Biochemist: The target is a PAS domain-containing protein from Pseudomonadota, possibly just one domain of it.

Target sequence: MYPTNERRLVARLQEYWNTMRGERAMPALANLRFRDFGPDIEQCVVVAVGDTPDELSLIRVGATLKPYGWRAAKGSSLADCPPRSLLGLIVQHVGETVRSRTPLHRGGHFTNGGARMLGRAILLPLSDDGVRVTHVLAGVNYKKAARETAAGPVRTLRPPRLKRAKARQEHATGM

Starting minibinder: DFFEELFKGQDLSDSEKEQVIAIFRLAAELYWAGEEFDLFDQSSGKTLSADEYFSKYGYSIDEVEDYFFQ

Here is the predicted structure of the unmutated complex.
Amino acid sequence: MYPTNERRLVARLQEYWNTMRGERAMPALANLRFRDFGPDIEQCVVVAVGDTPDELSLIRVGATLKPYGWRAAKGSSLADCPPRSLLGLIVQHVGETVRSRTPLHRGGHFTNGGARMLGRAILLPLSDDGVRVTHVLAGVNYKKAARETAAGPVRTLRPPRLKRAKARQEHATGM
Amino acid sequence: DFFEELFKGQDLSDSEKEQVIAIFRLAAELYWAGEEFDLFDQSSGKTLSADEYFSKYGYSIDEVEDYFFQ
């Protein structure tokens, strides 16, 4: 059952992955029903893992991800992936996901046509036998970074002086 | 909305309110992307983690993120 009530893509995908594996270490690709994802499947990538860890190929690229630097057709080599692209954000973590055999969450930034973009991804290992990872399902949520809220690197944010908030009962209605 | 409730107990100019909104949006962006940051709390003169800062003012960083990016 795909968790449509969960508001964050990465959490929806992780919950579905856990549901579909049941008692196994990982689900197989065949256990996942892409129809269950609804629109979320268009924010996903499926990577096939070959006999060596460097032999990765794209099985599927979701439609919302294609404009952000994806030139590879289905079945193409990831060696052609630009490193600072959206796909580059995903690909650089596939190896770690394969080795750990567990879900991996990653945030980061990428550039698309001079625009600064923020991405949040999950990488989900898939296996037929619970040992060898055959595929990685990755989901990516992304947005444009705000252009005017900070120039340059920001480590310490400096809001105006605030007074201590009153009791939270007045706050809860916004949620 | 979220900021209407936040500002009820605050004595802030319109410019300061705009700065709060912009800074909270930036915090939400950094948190959403998994970047590390902290916040300088002028009332205490201390630099606080996101959890410490927002808890002091009655919120969590998750609530701020959800407001901007649901």

How does this design sit on the target?

Structural biologist: It has 70 residues, with four helices and a short strand, and it cannot be placed on the target with any confidence. All the structures and binding changes here are computed from predicted interfaces, not measured.

Biochemist: What does the binder mutant E5N/Q10E/L26I/Y53L do?

Structural biologist: It is expected to hurt. The swaps fall in the first three helices and a loop, but neither design has a reliable placement, so contacts cannot explain the loss. The starting design stays.

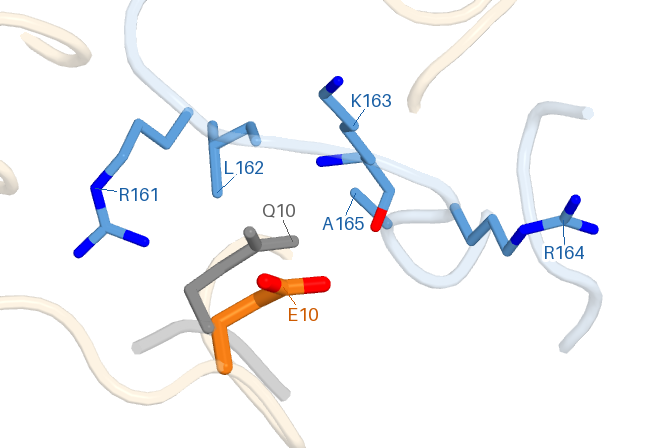
Q10E near target R161 to A165, with the old side chain gray, the new one orange and target residues blue. In every panel, a dashed line is a polar contact in that particular model; some don't hold up in repeat predictions, and the text doesn't count them.

Biochemist: And W32E/A33E/Y59F/F69W?

Structural biologist: Little change is expected. Two more acids in helix 2 and different aromatic rings in a loop and helix 4 leave the placement uncertain. None is kept.

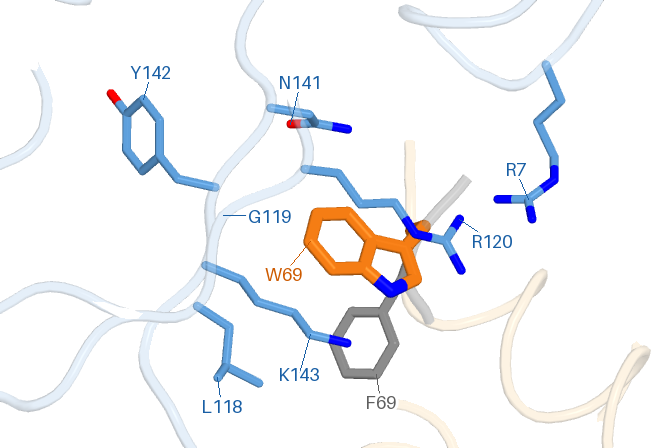
F69W near target R7, L118 and K143, with the old binder overlaid on the new pose.

Biochemist: What about W32F/Y53P?

Structural biologist: That pair is expected to hurt and is dropped. Proline may disrupt helix 3, but there are still no trustworthy contacts, and its effect cannot be separated from the smaller ring in helix 2.

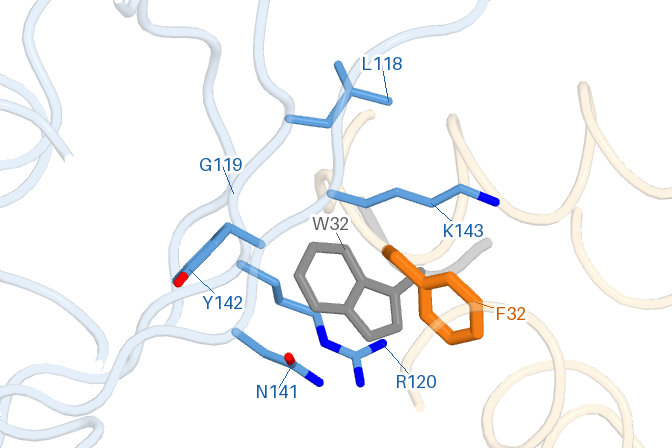
W32F beside target L118 to R120 and N141 to K143.

Biochemist: How does Q10N/V20M/W32E/D38Q fare?

Structural biologist: It is expected to help and becomes the best design so far, now with a defined position. Binder N10, in a loop, touches target L162 and hydrogen-bonds to the backbone of K163 and R164. In helix 2, M20 lies against the target's nonpolar P159, P160 and L162, while E32 forms a salt bridge with target R120. Loop residue Q38 pairs its backbone with target R155 and L157 and hydrogen-bonds to T156. All four make contacts, so none takes sole credit.

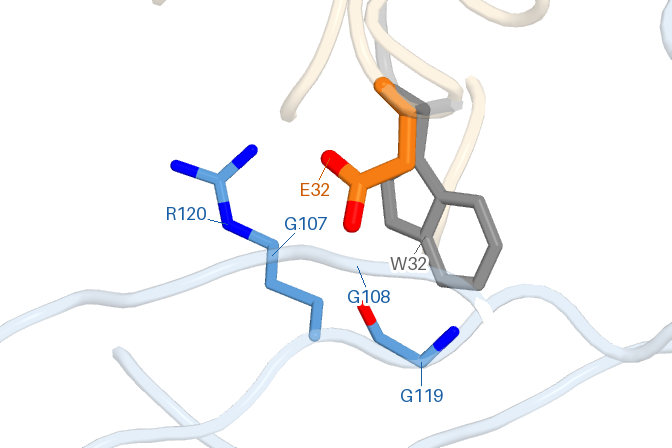
W32E near target G107, G108, G119 and R120, with the old binder overlaid on the new pose.

Biochemist: Building on that, what does G9P do?

Structural biologist: It is expected to hurt badly, so glycine stays. The backbone of binder G9 hydrogen-bonds to target R164, and with proline the binder loses its defined position. The loop probably needs a shape that proline's ring forbids.

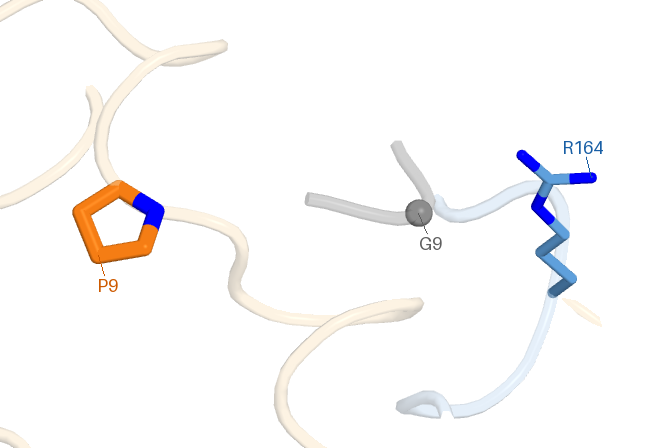
G9P beside target R164, with the mutant overlaid on the earlier pose.

Biochemist: And E5Y/Y57W?

Structural biologist: This mutant is expected to hurt and is set aside. Binder E5 in helix 1 touches target A167, while Y57 in helix 3 rests against target L162, R164 and A165 and pairs its backbone with K166. Placement becomes uncertain after the swaps, perhaps because a bulkier side chain fits poorly.

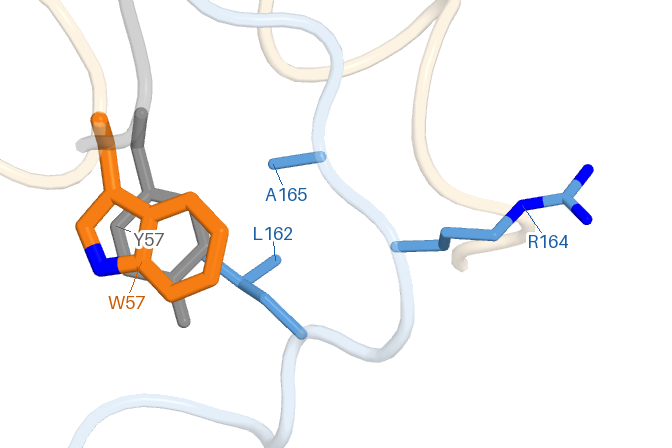
Y57W beside target L162, R164 and A165.

Biochemist: What happens with Q19R?

Structural biologist: Predicted binding stays about the same. In helix 2, arginine keeps glutamine's contact with target P160 and adds a hydrogen bond to the R158 backbone. Bringing positive charge to an arginine-rich stretch may offset that bond. Q19 stays.

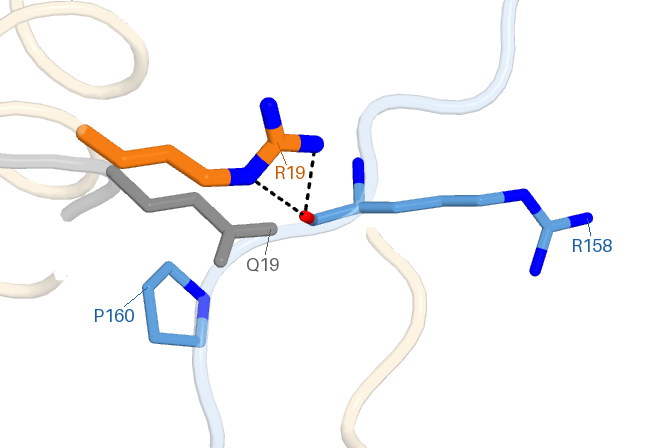
Q19R beside target R158 and P160.

Biochemist: How about L12Q/E35N/Q42V/Y57M?

Structural biologist: Together they are expected to hurt, and none is kept. Binder loop residues L12 and E35 only graze the target, but Q42 hydrogen-bonds to the backbone of target P159, which valine's side chain cannot do. Methionine also removes the Y57 ring from beside target L162. The mutant cannot be placed reliably, and any of the four could be responsible.

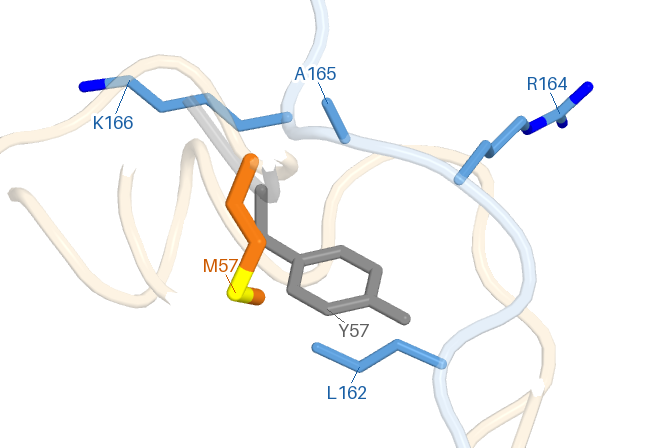
Y57M near target L162 and R164 to K166, with the mutant overlaid on the earlier pose.

Biochemist: What does E32F/A33I do?

Structural biologist: It is expected to help, and both swaps carry forward. At the end of helix 2, F32 gives up the salt bridge to target R120, bonds to that residue through its backbone, and nestles against target L118, G119, N141, Y142 and K143. Binder I33 meets target G107 and L118, where alanine touches H109. Covering these strands with nonpolar side chains plausibly outweighs the lost charge pair. Elsewhere, binder Y31 and D62 gain backbone hydrogen bonds to target R120 and R7, while E5 and D66 lose contact with target A167 and R8, respectively.

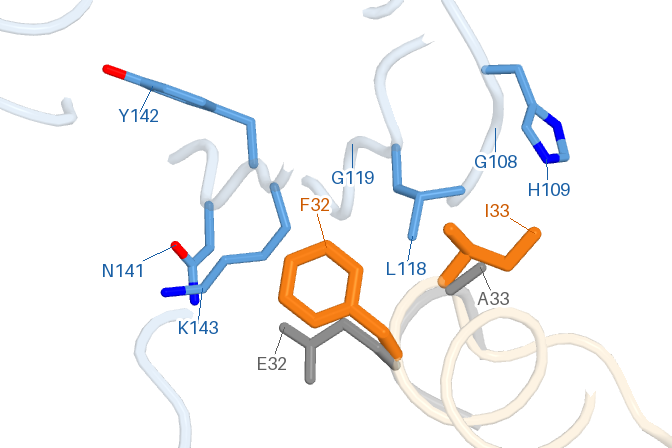
E32F/A33I near target H109, L118 and N141 to K143, with the old binder overlaid on the new pose.

Biochemist: And K8R/D66E?

Structural biologist: Although both preserve charge, they are expected to hurt and are dropped. Binder K8, in a loop, only brushes target A167, but D66 in helix 4 forms a salt bridge with target R7. Neither replacement holds a steady contact, and binder D62 loses its backbone bond to R7. A looser hold on that arginine may be the cost.

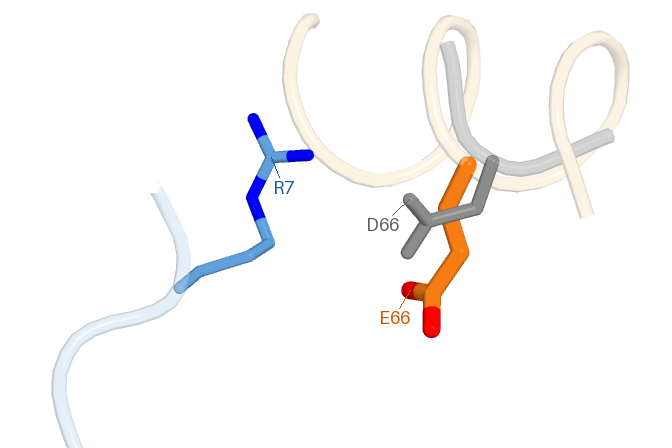
D66E beside target R7.

Biochemist: What about L6M/L30Y/D62V/D66E?

Structural biologist: This set is also expected to hurt and is not kept. Binder M6 still touches target L162 and K166, Y30 still touches target L157, and this time E66 keeps the bridge to target R7. However, V62 in helix 4 loses aspartate's salt bridge and backbone bond to R7, and binder Y57 loses a hydrogen bond to the target L162 backbone. Those polar losses are a plausible cause.

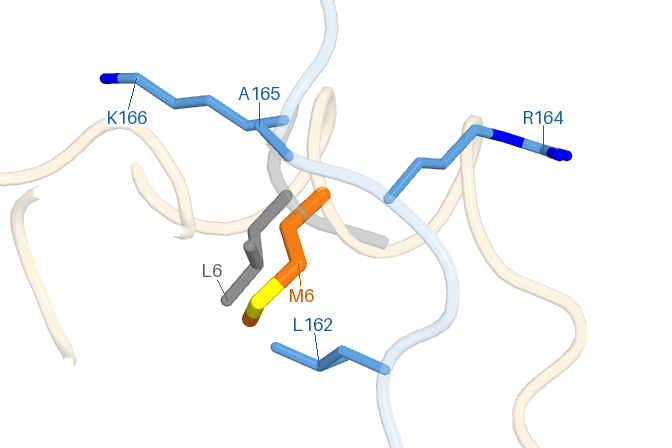
L6M near target L162 and R164 to K166.

Biochemist: How does F40V fare?

Structural biologist: It is expected to help, giving a new best design so far. In the binder's strand, valine keeps phenylalanine's backbone pairing with target L157 and its contact with R158. Binder F37 gains contact with target R155, while binder L6, M20 and E29 lose contact with target K166, P159 and R116, respectively. The contacts offer no clear explanation, though valine's preference for strands may contribute.

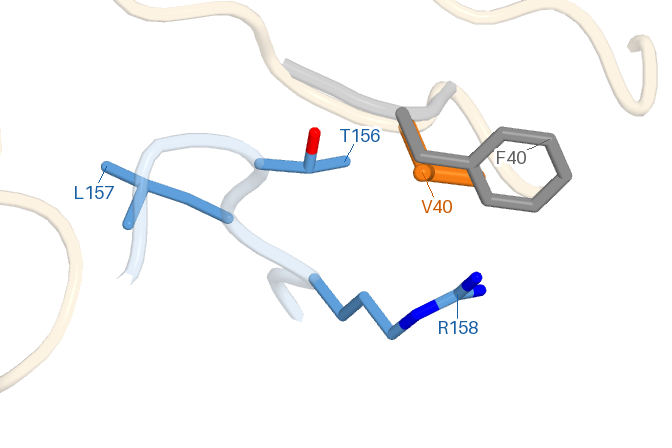
F40V beside target T156, L157 and R158.

Biochemist: And L6I/E16D/L26I/F32K?

Structural biologist: That is expected to hurt a great deal and is discarded. Binder L6, E16 and L26 rest against target L162, P160 and L157, respectively, but the mutant has no dependable placement. Lysine at 32 is a suspect, since it trades a well-packed ring for positive charge near target R120 and K143, though it is not isolated here.

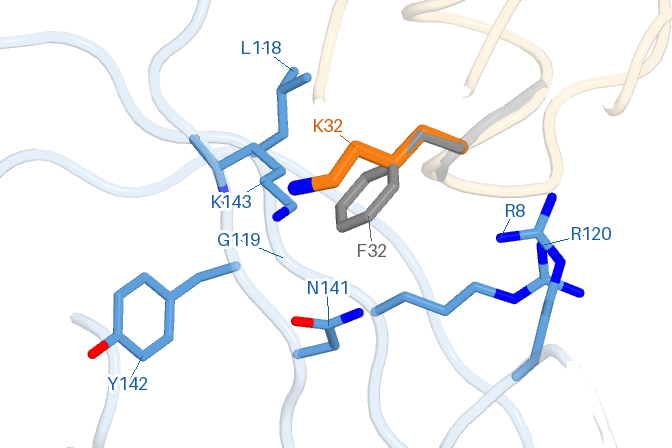
F32K near target L118, R120 and K143, with the mutant overlaid on the earlier pose.

Biochemist: What does L26Q/Q42E do?

Structural biologist: The pair is expected to help and carries forward. Q26 in helix 2 touches target L157, as leucine does. Loop residue E42 loses the hydrogen bond to target P159 but stays against R161. Binder M20 regains target P159, and I33 adds target G108. An acid may suit this basic stretch, although no salt bridge is predicted for E42.

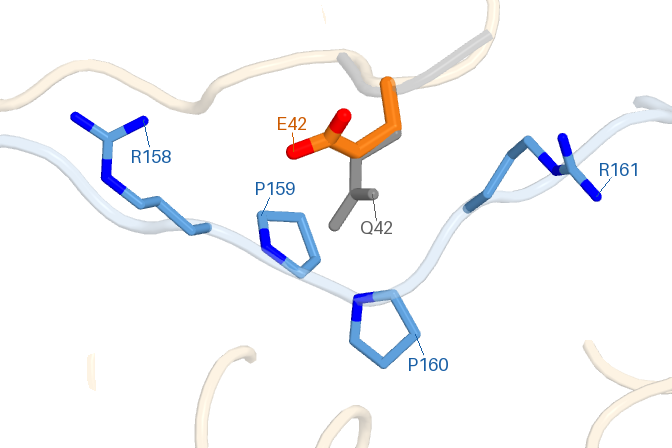
Q42E beside target R158 to R161.

Biochemist: How about I33Q/F37Y?

Structural biologist: It is expected to hurt severely, so neither swap stays. Binder I33 covers target G107, G108 and L118, and loop residue F37 lies against target R155 and L157. Both swaps add polar groups where nonpolar ones pack, which may be why the binder's position becomes unclear.

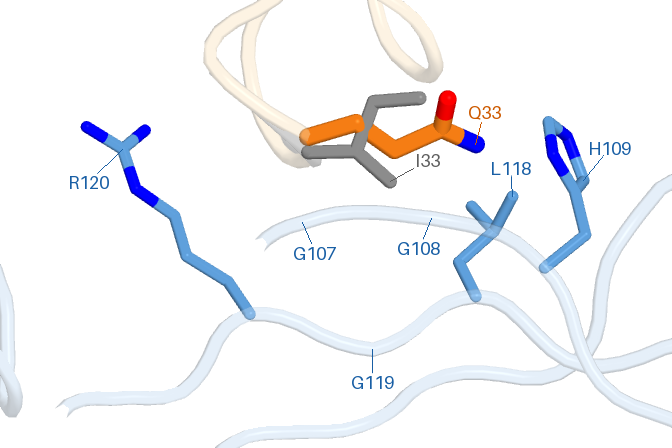
I33Q near target G107, G108 and L118, with the mutant overlaid on the earlier pose.

Biochemist: And Y31Q?

Structural biologist: This swap is expected to hurt, and tyrosine stays. In helix 2, the Y31 backbone hydrogen-bonds to target R8 and R120, whereas Q31 keeps only the R120 bond. The salt bridge from binder D62 also moves from target R7 to R8. The ring may act indirectly, holding this region in position.

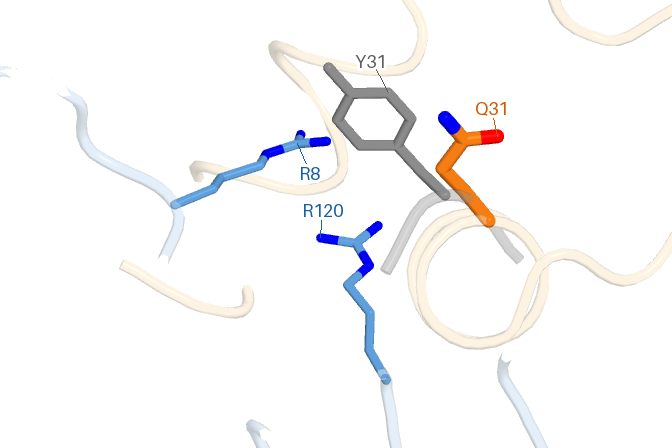
Y31Q beside target R8 and R120.

Biochemist: What happens with L6V/F32M/Q38E/S43L?

Structural biologist: The mutant is expected to hurt greatly and is dropped. It shortens binder L6 beside target L162, removes the F32 ring from the target strands, and charges position 38, whose backbone pairs with target R155 and L157. Binder S43 only skims target R161 and L162. No clear placement remains, and losing the ring is just one possible cause.

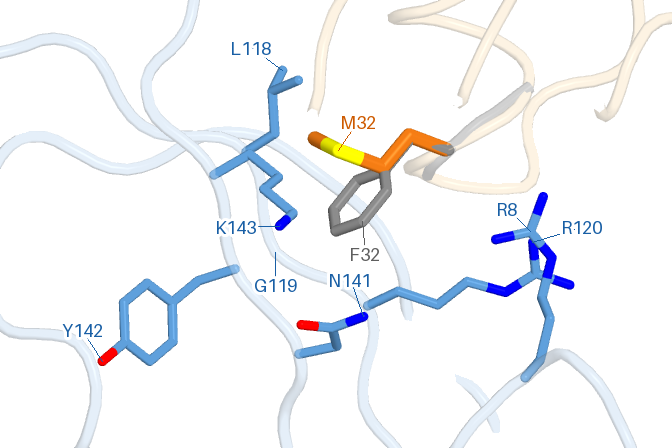
F32M near target L118, R120 and Y142, with the mutant overlaid on the earlier pose.

Biochemist: What about I33Y?

Structural biologist: On its own, it is expected to hurt badly, so isoleucine stays. Binder I33 fits against target G107, G108 and L118, and with tyrosine the binder cannot be confidently positioned. Glycines let a helix approach closely, probably leaving too little room for a long ring with a polar tip.

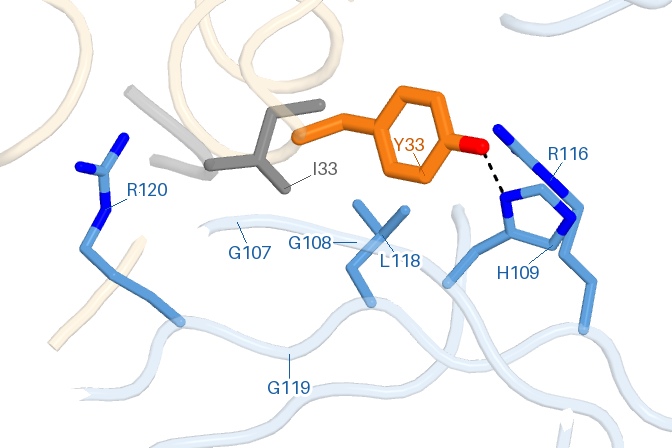
I33Y near target G107, G108, H109 and L118.

Biochemist: Which design is best overall?

Structural biologist: The one carrying Q10N/V20M/L26Q/W32F/A33I/D38Q/F40V/Q42E. It is predicted to bind far better than the start, with a confidently modelled interface.

Final sequence: DFFEELFKGNDLSDSEKEQMIAIFRQAAELYFIGEEFQLVDESSGKTLSADEYFSKYGYSIDEVEDYFFQ

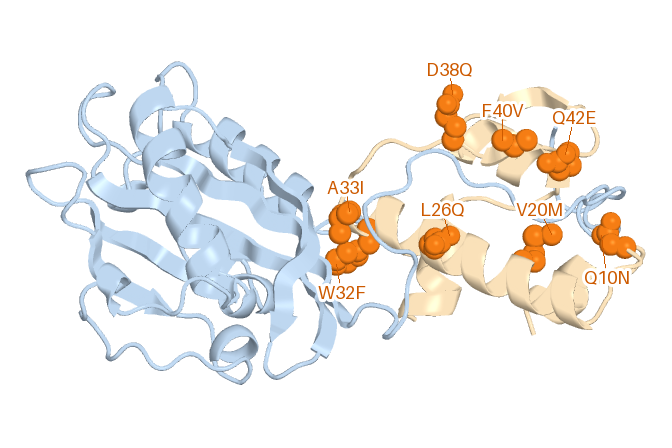
The whole final complex, with the target pale blue, the binder pale orange and side chains that differ from the start as orange spheres.

Biochemist: So what does this target want from a binder?

Structural biologist: The predictions favor a hold on three regions. On the target strands around L118, they favor phenylalanine at binder position 32 beside a compact nonpolar residue, isoleucine, at 33, although that gain belongs to the pair.

Along the target loop from R155 to K166, they favor backbone pairing through binder positions 38 and 40, with valine preferred to phenylalanine at 40. Binder L6, M20, F37 and Y57 supply nonpolar and aromatic packing, N10 offers a small amide for hydrogen bonds, and polar Q26 and acidic E42 are favored together.

At target R7 and R8, they favor the acidic binder residues D62, E65 and D66, with tyrosine kept at 31.

The clearest things to avoid are proline at binder position 9, tyrosine at 33 and glutamine at 31, each expected to hurt alone. Lysine or methionine at 32, glutamine at 33, and replacements for Y57, D62 or D66 also look unfavorable, but that evidence comes only from combined swaps.